# A nanobody on the sheet and loops of a bacterial sulfurtransferase

Let me start with the surface this nanobody covered. The target was a bacterial rhodanese-related sulfurtransferase, possibly just one domain of it, and the site was a patch of neighbouring strands with a loop at its edge. The strands offered leucine, valine and tryptophan among polar side chains, while the loop carried an aspartate and an asparagine. Every structure and every effect on binding that I describe was computed, and none was measured.

The target sequence: MELNTLAWLQTWYSSRCDGTWEHSHGVKIDALDNSGWLVTVDVDDSLHSRTLSEERDDQDWINCKVVDNQFVGAGGPGNLVEVLSIFRSWLTES

The starting nanobody: EVQLVESGGGLVQPGGSLRLSCAASGGTFRRRTIGWFRQAPGKEREFVAAILVAVGLTAYADSVKGRFTISADNSKNTAYLQMNSLKPEDTAVYYCAKKSGGIWADWGQGTLVTVSS

Predicted structure:
Amino acid sequence: MELNTLAWLQTWYSSRCDGTWEHSHGVKIDALDNSGWLVTVDVDDSLHSRTLSEERDDQDWINCKVVDNQFVGAGGPGNLVEVLSIFRSWLTES
Amino acid sequence: EVQLVESGGGLVQPGGSLRLSCAASGGTFRRRTIGWFRQAPGKEREFVAAILVAVGLTAYADSVKGRFTISADNSKNTAYLQMNSLKPEDTAVYYCAKKSGGIWADWGQGTLVTVSS
Repeated sequence: MELNTLAWLQTWYSSRCDGTWEHSHGVKIDALDNSGWLVTVDVDDSLHSRTLSEERDDQDWINCKVVDNQFVGAGGPGNLVEVLSIFRSWLTES
Repeated sequence: EVQLVESGGGLVQPGGSLRLSCAASGGTFRRRTIGWFRQAPGKEREFVAAILVAVGLTAYADSVKGRFTISADNSKNTAYLQMNSLKPEDTAVYYCAKKSGGIWADWGQGTLVTVSS
């Protein structure tokens, strides 16, 4: 059975932990001050700069990018899983 | 509580440029949506531009698109409004504010921009 996105994220983070990497790399999931989610993941230079933005309505939107060795994704209140799935997709497809 | 302080206003000739600053204190800057508004004498306050700081998602009033650019520097907790190709009709007091729960609040005291020869 394919791992759901949260279980995948946990497994990915665990696989990166080697006693050194995790002291300078983190994962944050925050709520935005104006409704929505903000996901920040420290990544190595293995991810190329890219962006994805989709605005379907005021409560259903995503904006994701890789910049300065970080994935930064934001979305509406119901878009957390979608943002995490985009991170998973970008990390596993590159 | 968030406090916002505007600066950078002044007198400029038509066609000139100014950069306004909105310095923020308190709270976490990167989660914020910061906006600029302006109010000319005898008129209602009108929206100019906004930015969601963490991702740089922007919105502009039609009257300023292509001339004004909003940006943010998370390391300085400051949002900027670069105003190019200024016109006399851009003359106003410019205010910054933070959006929370659909409401613009935490207004600064404003900075005056005068575009006149």

Numbering runs sequentially along each chain, with no antibody scheme. At the outset, the binder's CDR1 and CDR3 met the target's loop at Asp33 and Asn34, and CDR2 lay across the strands. A script chose the replacements, and each mutant was built on and compared with the best design so far, which I'll call the incumbent.

## CDR1 at the edge of the site

R32M was predicted to improve binding. At this CDR1 position, arginine and methionine alike only brushed the target's Asp33, so the new side chain gained nothing directly. Next door, however, the binder's Arg31 picked up a salt bridge to the target's Asp30. Thinning out a run of three arginines may have let that neighbour settle differently. This mutant became the incumbent.

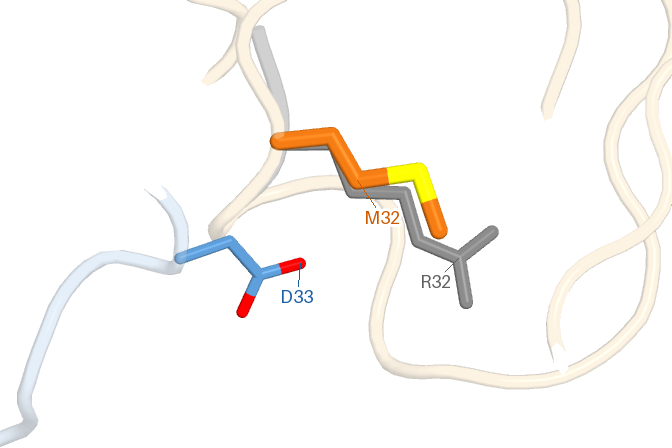
R32M beside the target's Asp33, with the old side chain in gray, the new one in orange and target residues in blue. Dashes in these pictures mark polar contacts in a single prediction; the text follows the consensus of the predictions, so the two can differ.

Against the target, R30S made for a worse binder in the prediction. The binder's Arg30 had hydrogen-bonded to the target's Thr40, whereas serine merely grazed Leu38. I suspect serine was too short to offer this surface anything in exchange for the lost bond, and arginine stayed.

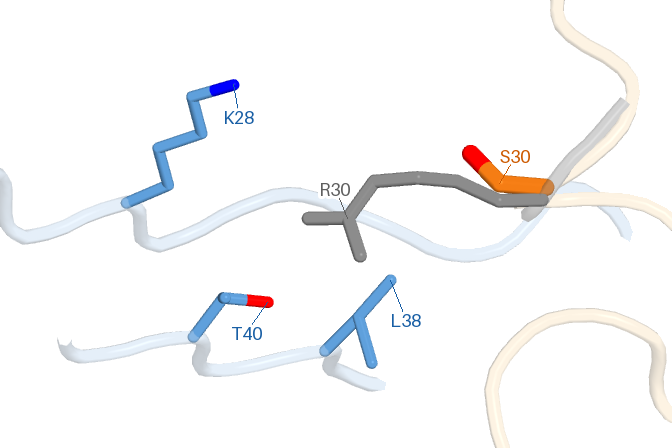
R30S with the target's Lys28, Leu38 and Thr40.

## CDR2 across the strands

Following L52Q, the nanobody was predicted to bind more weakly. Leu52 in CDR2 had rested against the target's Leu32 and Trp61. Glutamine kept only a faint touch on Leu32, and the bridge from the binder's Arg31 to Asp30 also disappeared. A polar amide was presumably a poor partner for two hydrophobic side chains, so the incumbent kept its leucine.

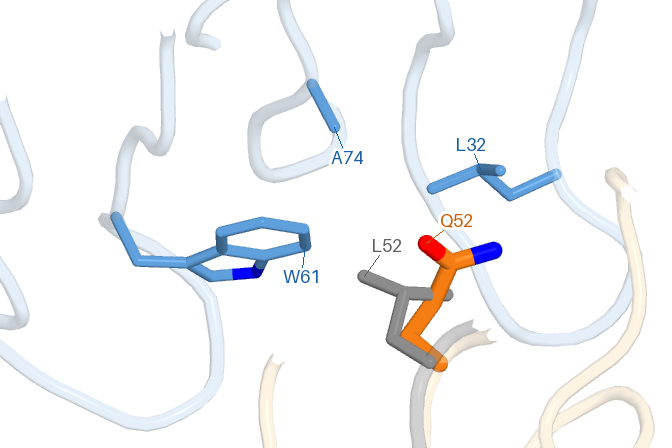
L52Q with the target's Leu32, Trp61 and Ala74.

Grafting V55F onto the incumbent loosened its modelled grip. The binder's Val55 had packed against the target's Asn63 and Ala74. Phenylalanine reached Asn63, Cys64, Lys65 and Val72 and kept the backbone hydrogen bond to Lys65, while the binder's Arg30 gained a salt bridge to Asp30. But the Ala74 contact went, and the binder's Leu52 came off Trp61. The ring may have been too large to fit without displacing the rest of CDR2, and it was dropped.

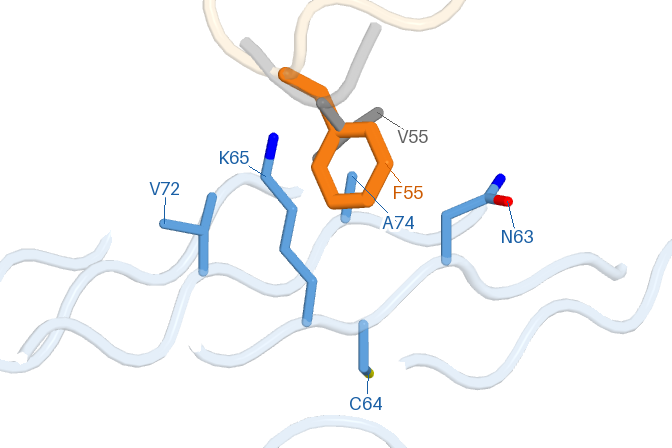
V55F with the target's Asn63, Cys64, Lys65, Val72 and Ala74.

I'd call L57R+G101N a predicted winner for binding the target. In CDR2, Leu57 had hardly reached the target's Glu55 and Asn63, whereas arginine formed a salt bridge with Glu55 and lay against Trp61. Its charged tip and long stem were a natural match for an acid beside an aromatic ring. In CDR3, Asn101 kept glycine's backbone hydrogen bond to the target's Asn34. The binder's Val55 lost its backbone bond to Lys65. Both replacements were carried forward, though this mutant could not tell us which one mattered.

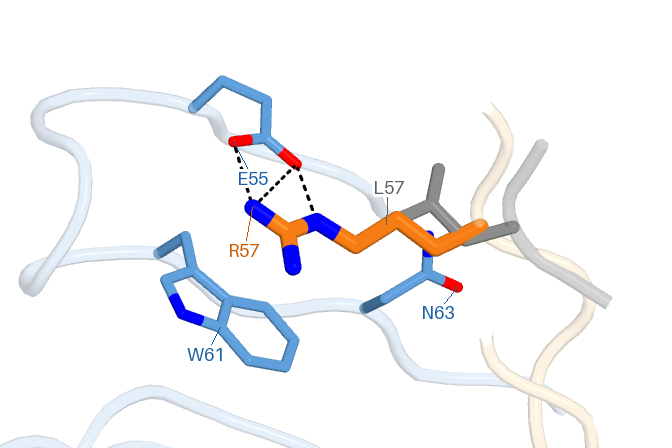
L57R with the target's Glu55, Trp61 and Asn63.

In this model, V55G appeared to leave the binder worse at binding the target. Glycine recovered the backbone hydrogen bond to the target's Lys65, but gave up valine's packing on Asn63, Val72 and Ala74. Taken with the phenylalanine, this suggested a spot that needed filling by something compact. Valine remained.

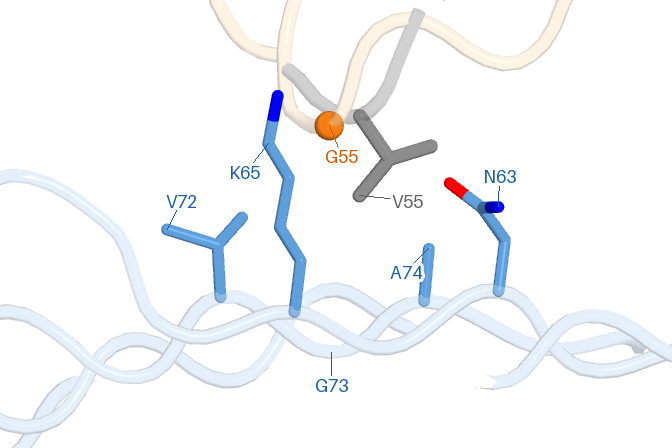
V55G with the target's Asn63, Lys65, Val72, Gly73 and Ala74.

## The target's loop and the strands beside it

S100R+G102L was predicted to impair binding, and severely. In CDR3, Ser100 had lightly touched the target's Asp33 and Asn34, and arginine only skimmed Asp33, forming no salt bridge. Gly102 had made a backbone hydrogen bond to Asn34, while leucine found no lasting contact. A new bond from the binder's Thr33 to Asn34 evidently did not compensate. The loop may have needed glycine's flexibility at 102, but the two replacements were tested, and discarded, together.

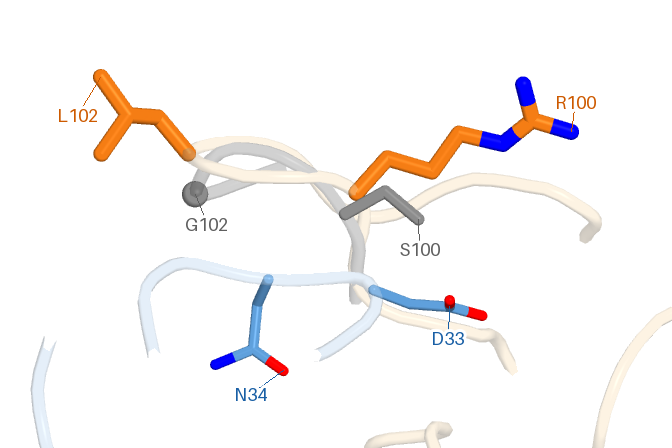
S100R+G102L with the target's Asp33 and Asn34.

Against the target, R30M was predicted to make a better binder. Back in CDR1, Arg30 had packed on the target's Leu38 and hydrogen-bonded to Thr40. Methionine made only light contact with Leu32, Leu38 and Val72, so the contacts alone hardly explained the gain. One reading is that it kept the reach that serine lacked, suited those hydrophobic neighbours, and removed a positive charge that had started out near the target's Lys28. It joined the incumbent.

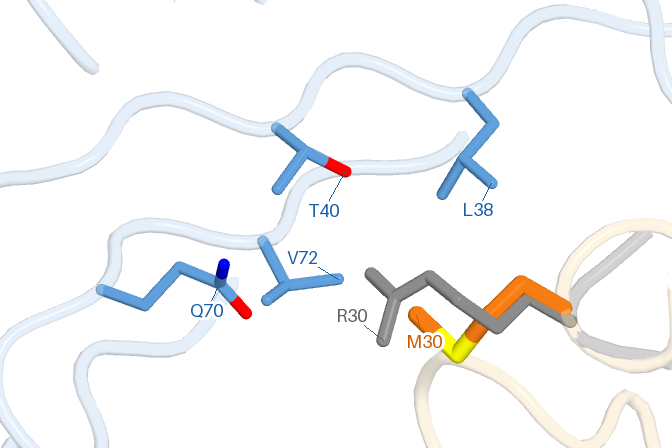
R30M with the target's Leu38, Thr40, Gln70 and Val72.

Following R57Q, the nanobody was expected to bind about as strongly as before. Glutamine exchanged arginine's Glu55 salt bridge and Trp61 packing for a hydrogen bond to the target's Asn63, and the binder's Val55 slipped off Val72. Notice what that implied: the salt bridge was dispensable, at least when another polar contact took its place. With nothing gained, arginine stayed.

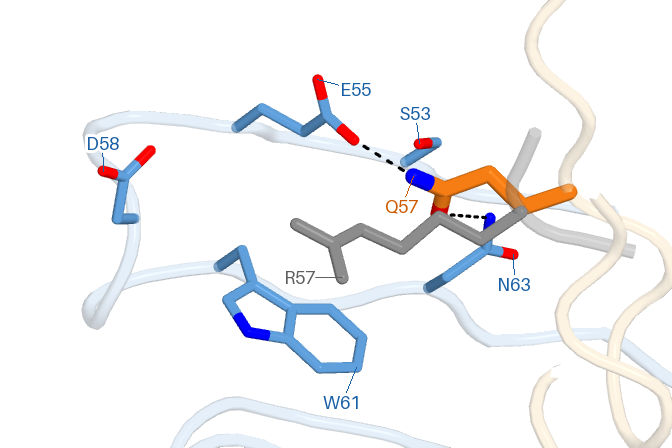
R57Q with the target's Ser53, Glu55, Asp58, Trp61 and Asn63.

Grafting A54F+N101H onto the incumbent greatly weakened its predicted hold. Ala54 in CDR2 had sat against the target's Leu38, and Asn101 in CDR3 was by now making backbone hydrogen bonds to both Asp33 and Asn34. The mutant could not be placed reliably on the target, so I have no new contacts to describe. Either ring might have crowded a close approach, and neither was kept.

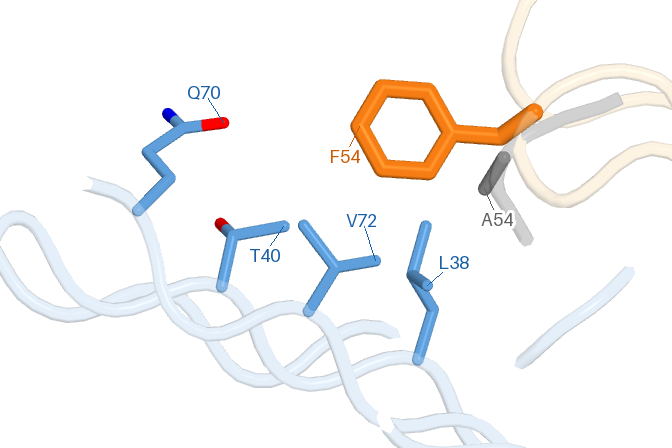
A54F with the target's Leu38, Thr40, Gln70 and Val72.

## CDR3 opposite the target's Asp33

I'd call K98H neutral for predicted binding. The binder's Lys98 had formed a salt bridge with the target's Asp33, and histidine instead hydrogen-bonded to that residue and packed against it. Histidine is usually mostly uncharged at neutral pH, so a full positive charge did not seem essential here. The incumbent was unchanged.

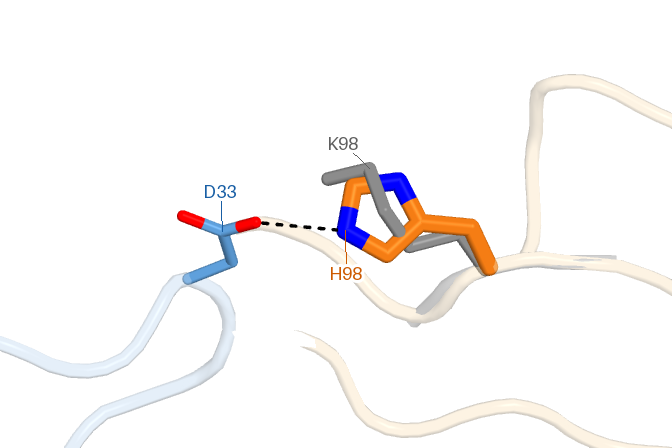
K98H with the target's Asp33.

In this model, K98R appeared to leave the binder no better or worse. Arginine simply reproduced lysine's salt bridge to the target's Asp33. Three different side chains had now served about equally, perhaps because each could donate a hydrogen bond to the carboxylate. Lysine was retained.

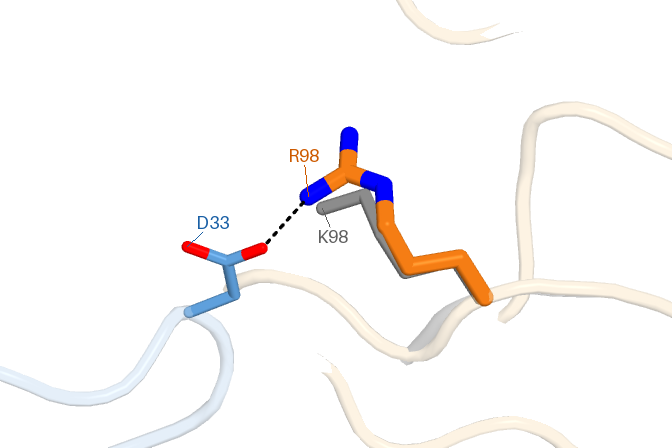
K98R with the target's Asp33.

## Around the target's Leu38 and Asp33

A54D was expected to impair binding by a wide margin. Where the binder's alanine had placed a methyl group against the target's Leu38, aspartate brought extra bulk and a charge, and no trustworthy complex emerged. Burying a carboxylate against leucine would be costly, although I could not separate that from the effect of size. Alanine stayed.

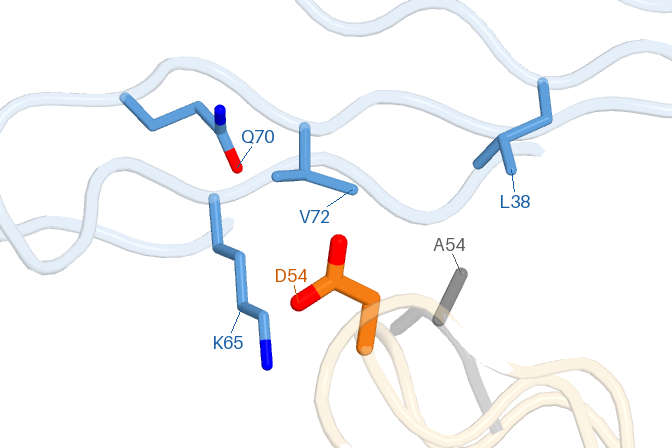
A54D with the target's Leu38, Lys65, Gln70 and Val72.

Against the target, R31W made for a far worse binder in the computation. Arg31 in CDR1 had packed on the target's Asp30 and held Asp33 through both a salt bridge and a backbone-to-backbone hydrogen bond. With tryptophan, the binder's placement became uncertain. A broad, neutral ring could not supply that charge pairing and may also have disturbed the backbone contact, so it was rejected.

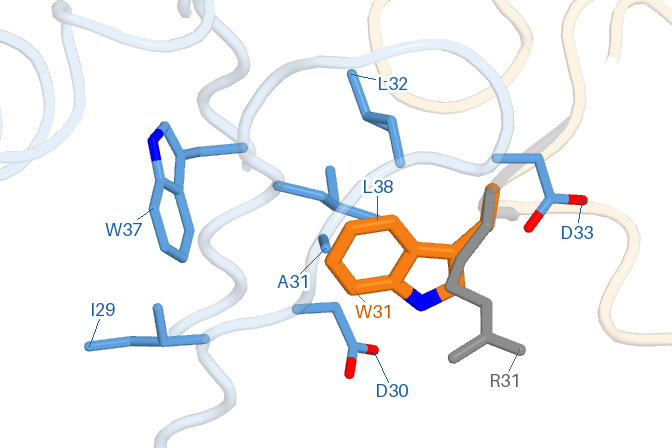
R31W, laid onto the earlier design's pose, with the target's Asp30, Leu32, Asp33 and neighbouring residues.

Following M32P, the nanobody was predicted to bind much more weakly. Met32 had made only glancing contact with the target's Asp33, yet the proline mutant had no dependable position on the target. I would look to the backbone for the reason. Proline restricts it and removes an amide hydrogen, here immediately beside the binder's Arg31. Methionine remained.

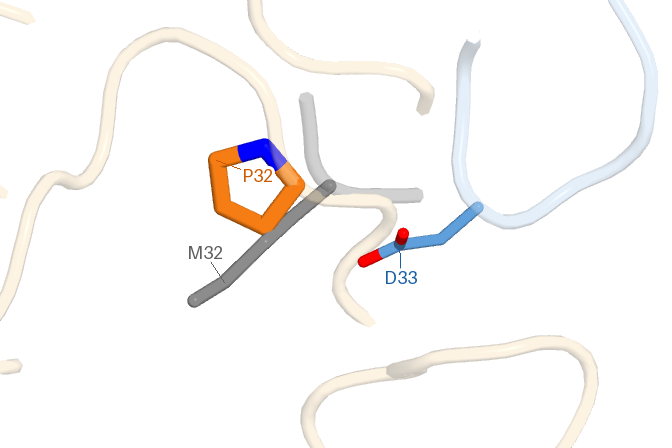
M32P with the target's Asp33.

Grafting M30D+V55I onto the incumbent sharply loosened its modelled grip. At binder position 30, aspartate still grazed the target's Leu32 and Leu38 but no longer reached Val72. At 55, isoleucine kept valine's partners and added Cys64 and Lys65. A short acid beside leucines could have been the trouble, as could extra bulk at 55, and neither was tested alone. Both were set aside.

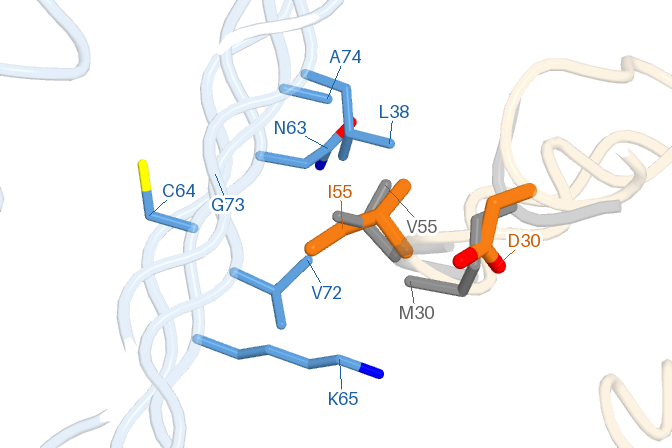
M30D+V55I with the target's Leu38, Asn63, Cys64, Lys65, Val72 and Ala74.

I'd call A54V a heavy loser for predicted binding. Valine packed on the target's Leu38 just as alanine had, but the binder's neighbouring Val55 lost contact with Val72. Since even this modest, uncharged enlargement fared so poorly, lack of room was the simplest explanation covering all the replacements at 54. Alanine again stayed.

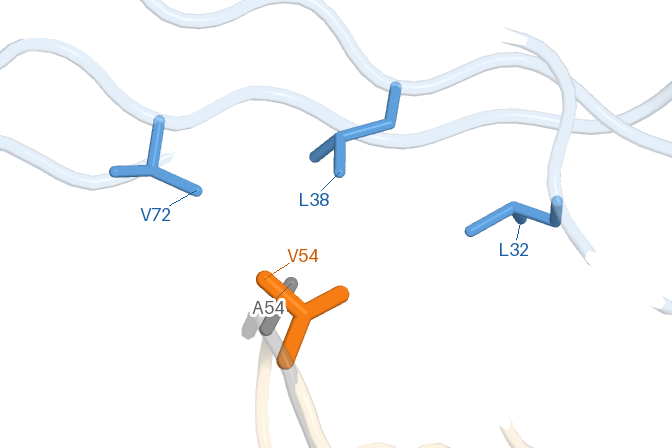
A54V with the target's Leu32, Leu38 and Val72.

In this model, S100G appeared to leave binding much as it was. Serine and glycine both lay just within reach of the target's Asp33 and Asn34, so the hydroxyl at this CDR3 position apparently contributed little. The incumbent kept serine.

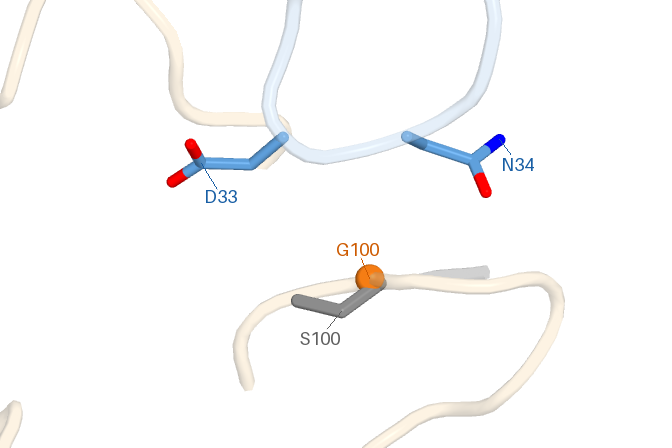
S100G with the target's Asp33 and Asn34.

## The interface as a whole

The best design overall carried R30M+R32M+L57R+G101N. It was predicted to bind far better than the starting nanobody, and its interface was modelled with confidence.

Its sequence: EVQLVESGGGLVQPGGSLRLSCAASGGTFMRMTIGWFRQAPGKEREFVAAILVAVGRTAYADSVKGRFTISADNSKNTAYLQMNSLKPEDTAVYYCAKKSNGIWADWGQGTLVTVSS

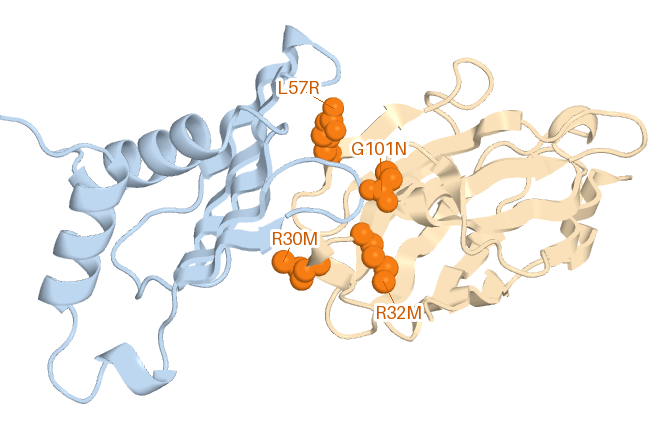
The whole final complex, with the target in pale blue, the binder in pale orange and the side chains that differ from the start as orange spheres.

So what did this target want? At its loop, the predictions favored arginine at binder position 31, engaging Asp33 through both side chain and backbone, and a hydrogen-bond donor at 98, whether lysine, arginine or histidine. The binder's Lys99 packed on the target's Asn34, though it was never varied. Asn101 and Gly102 held that loop through backbone bonds, and either serine or glycine would do at 100.

On the strands, the predictions favored closely fitted hydrophobic side chains: leucine at 52 against the target's Leu32 and Trp61, alanine at 54 against Leu38, and valine at 55 against Asn63, Val72 and Ala74. Position 57 accepted a long polar residue, arginine or glutamine. At 30 and 32, methionine was preferred to arginine despite touching the target only lightly.

The predictions argued against enlarging 54, against glycine or phenylalanine at 55, and against glutamine at 52, serine at 30, tryptophan at 31 and proline at 32. They also disfavored S100R+G102L and M30D+V55I as pairs. Above all, they favored a snug fit of CDR2 on the strands over simply reaching more of the target.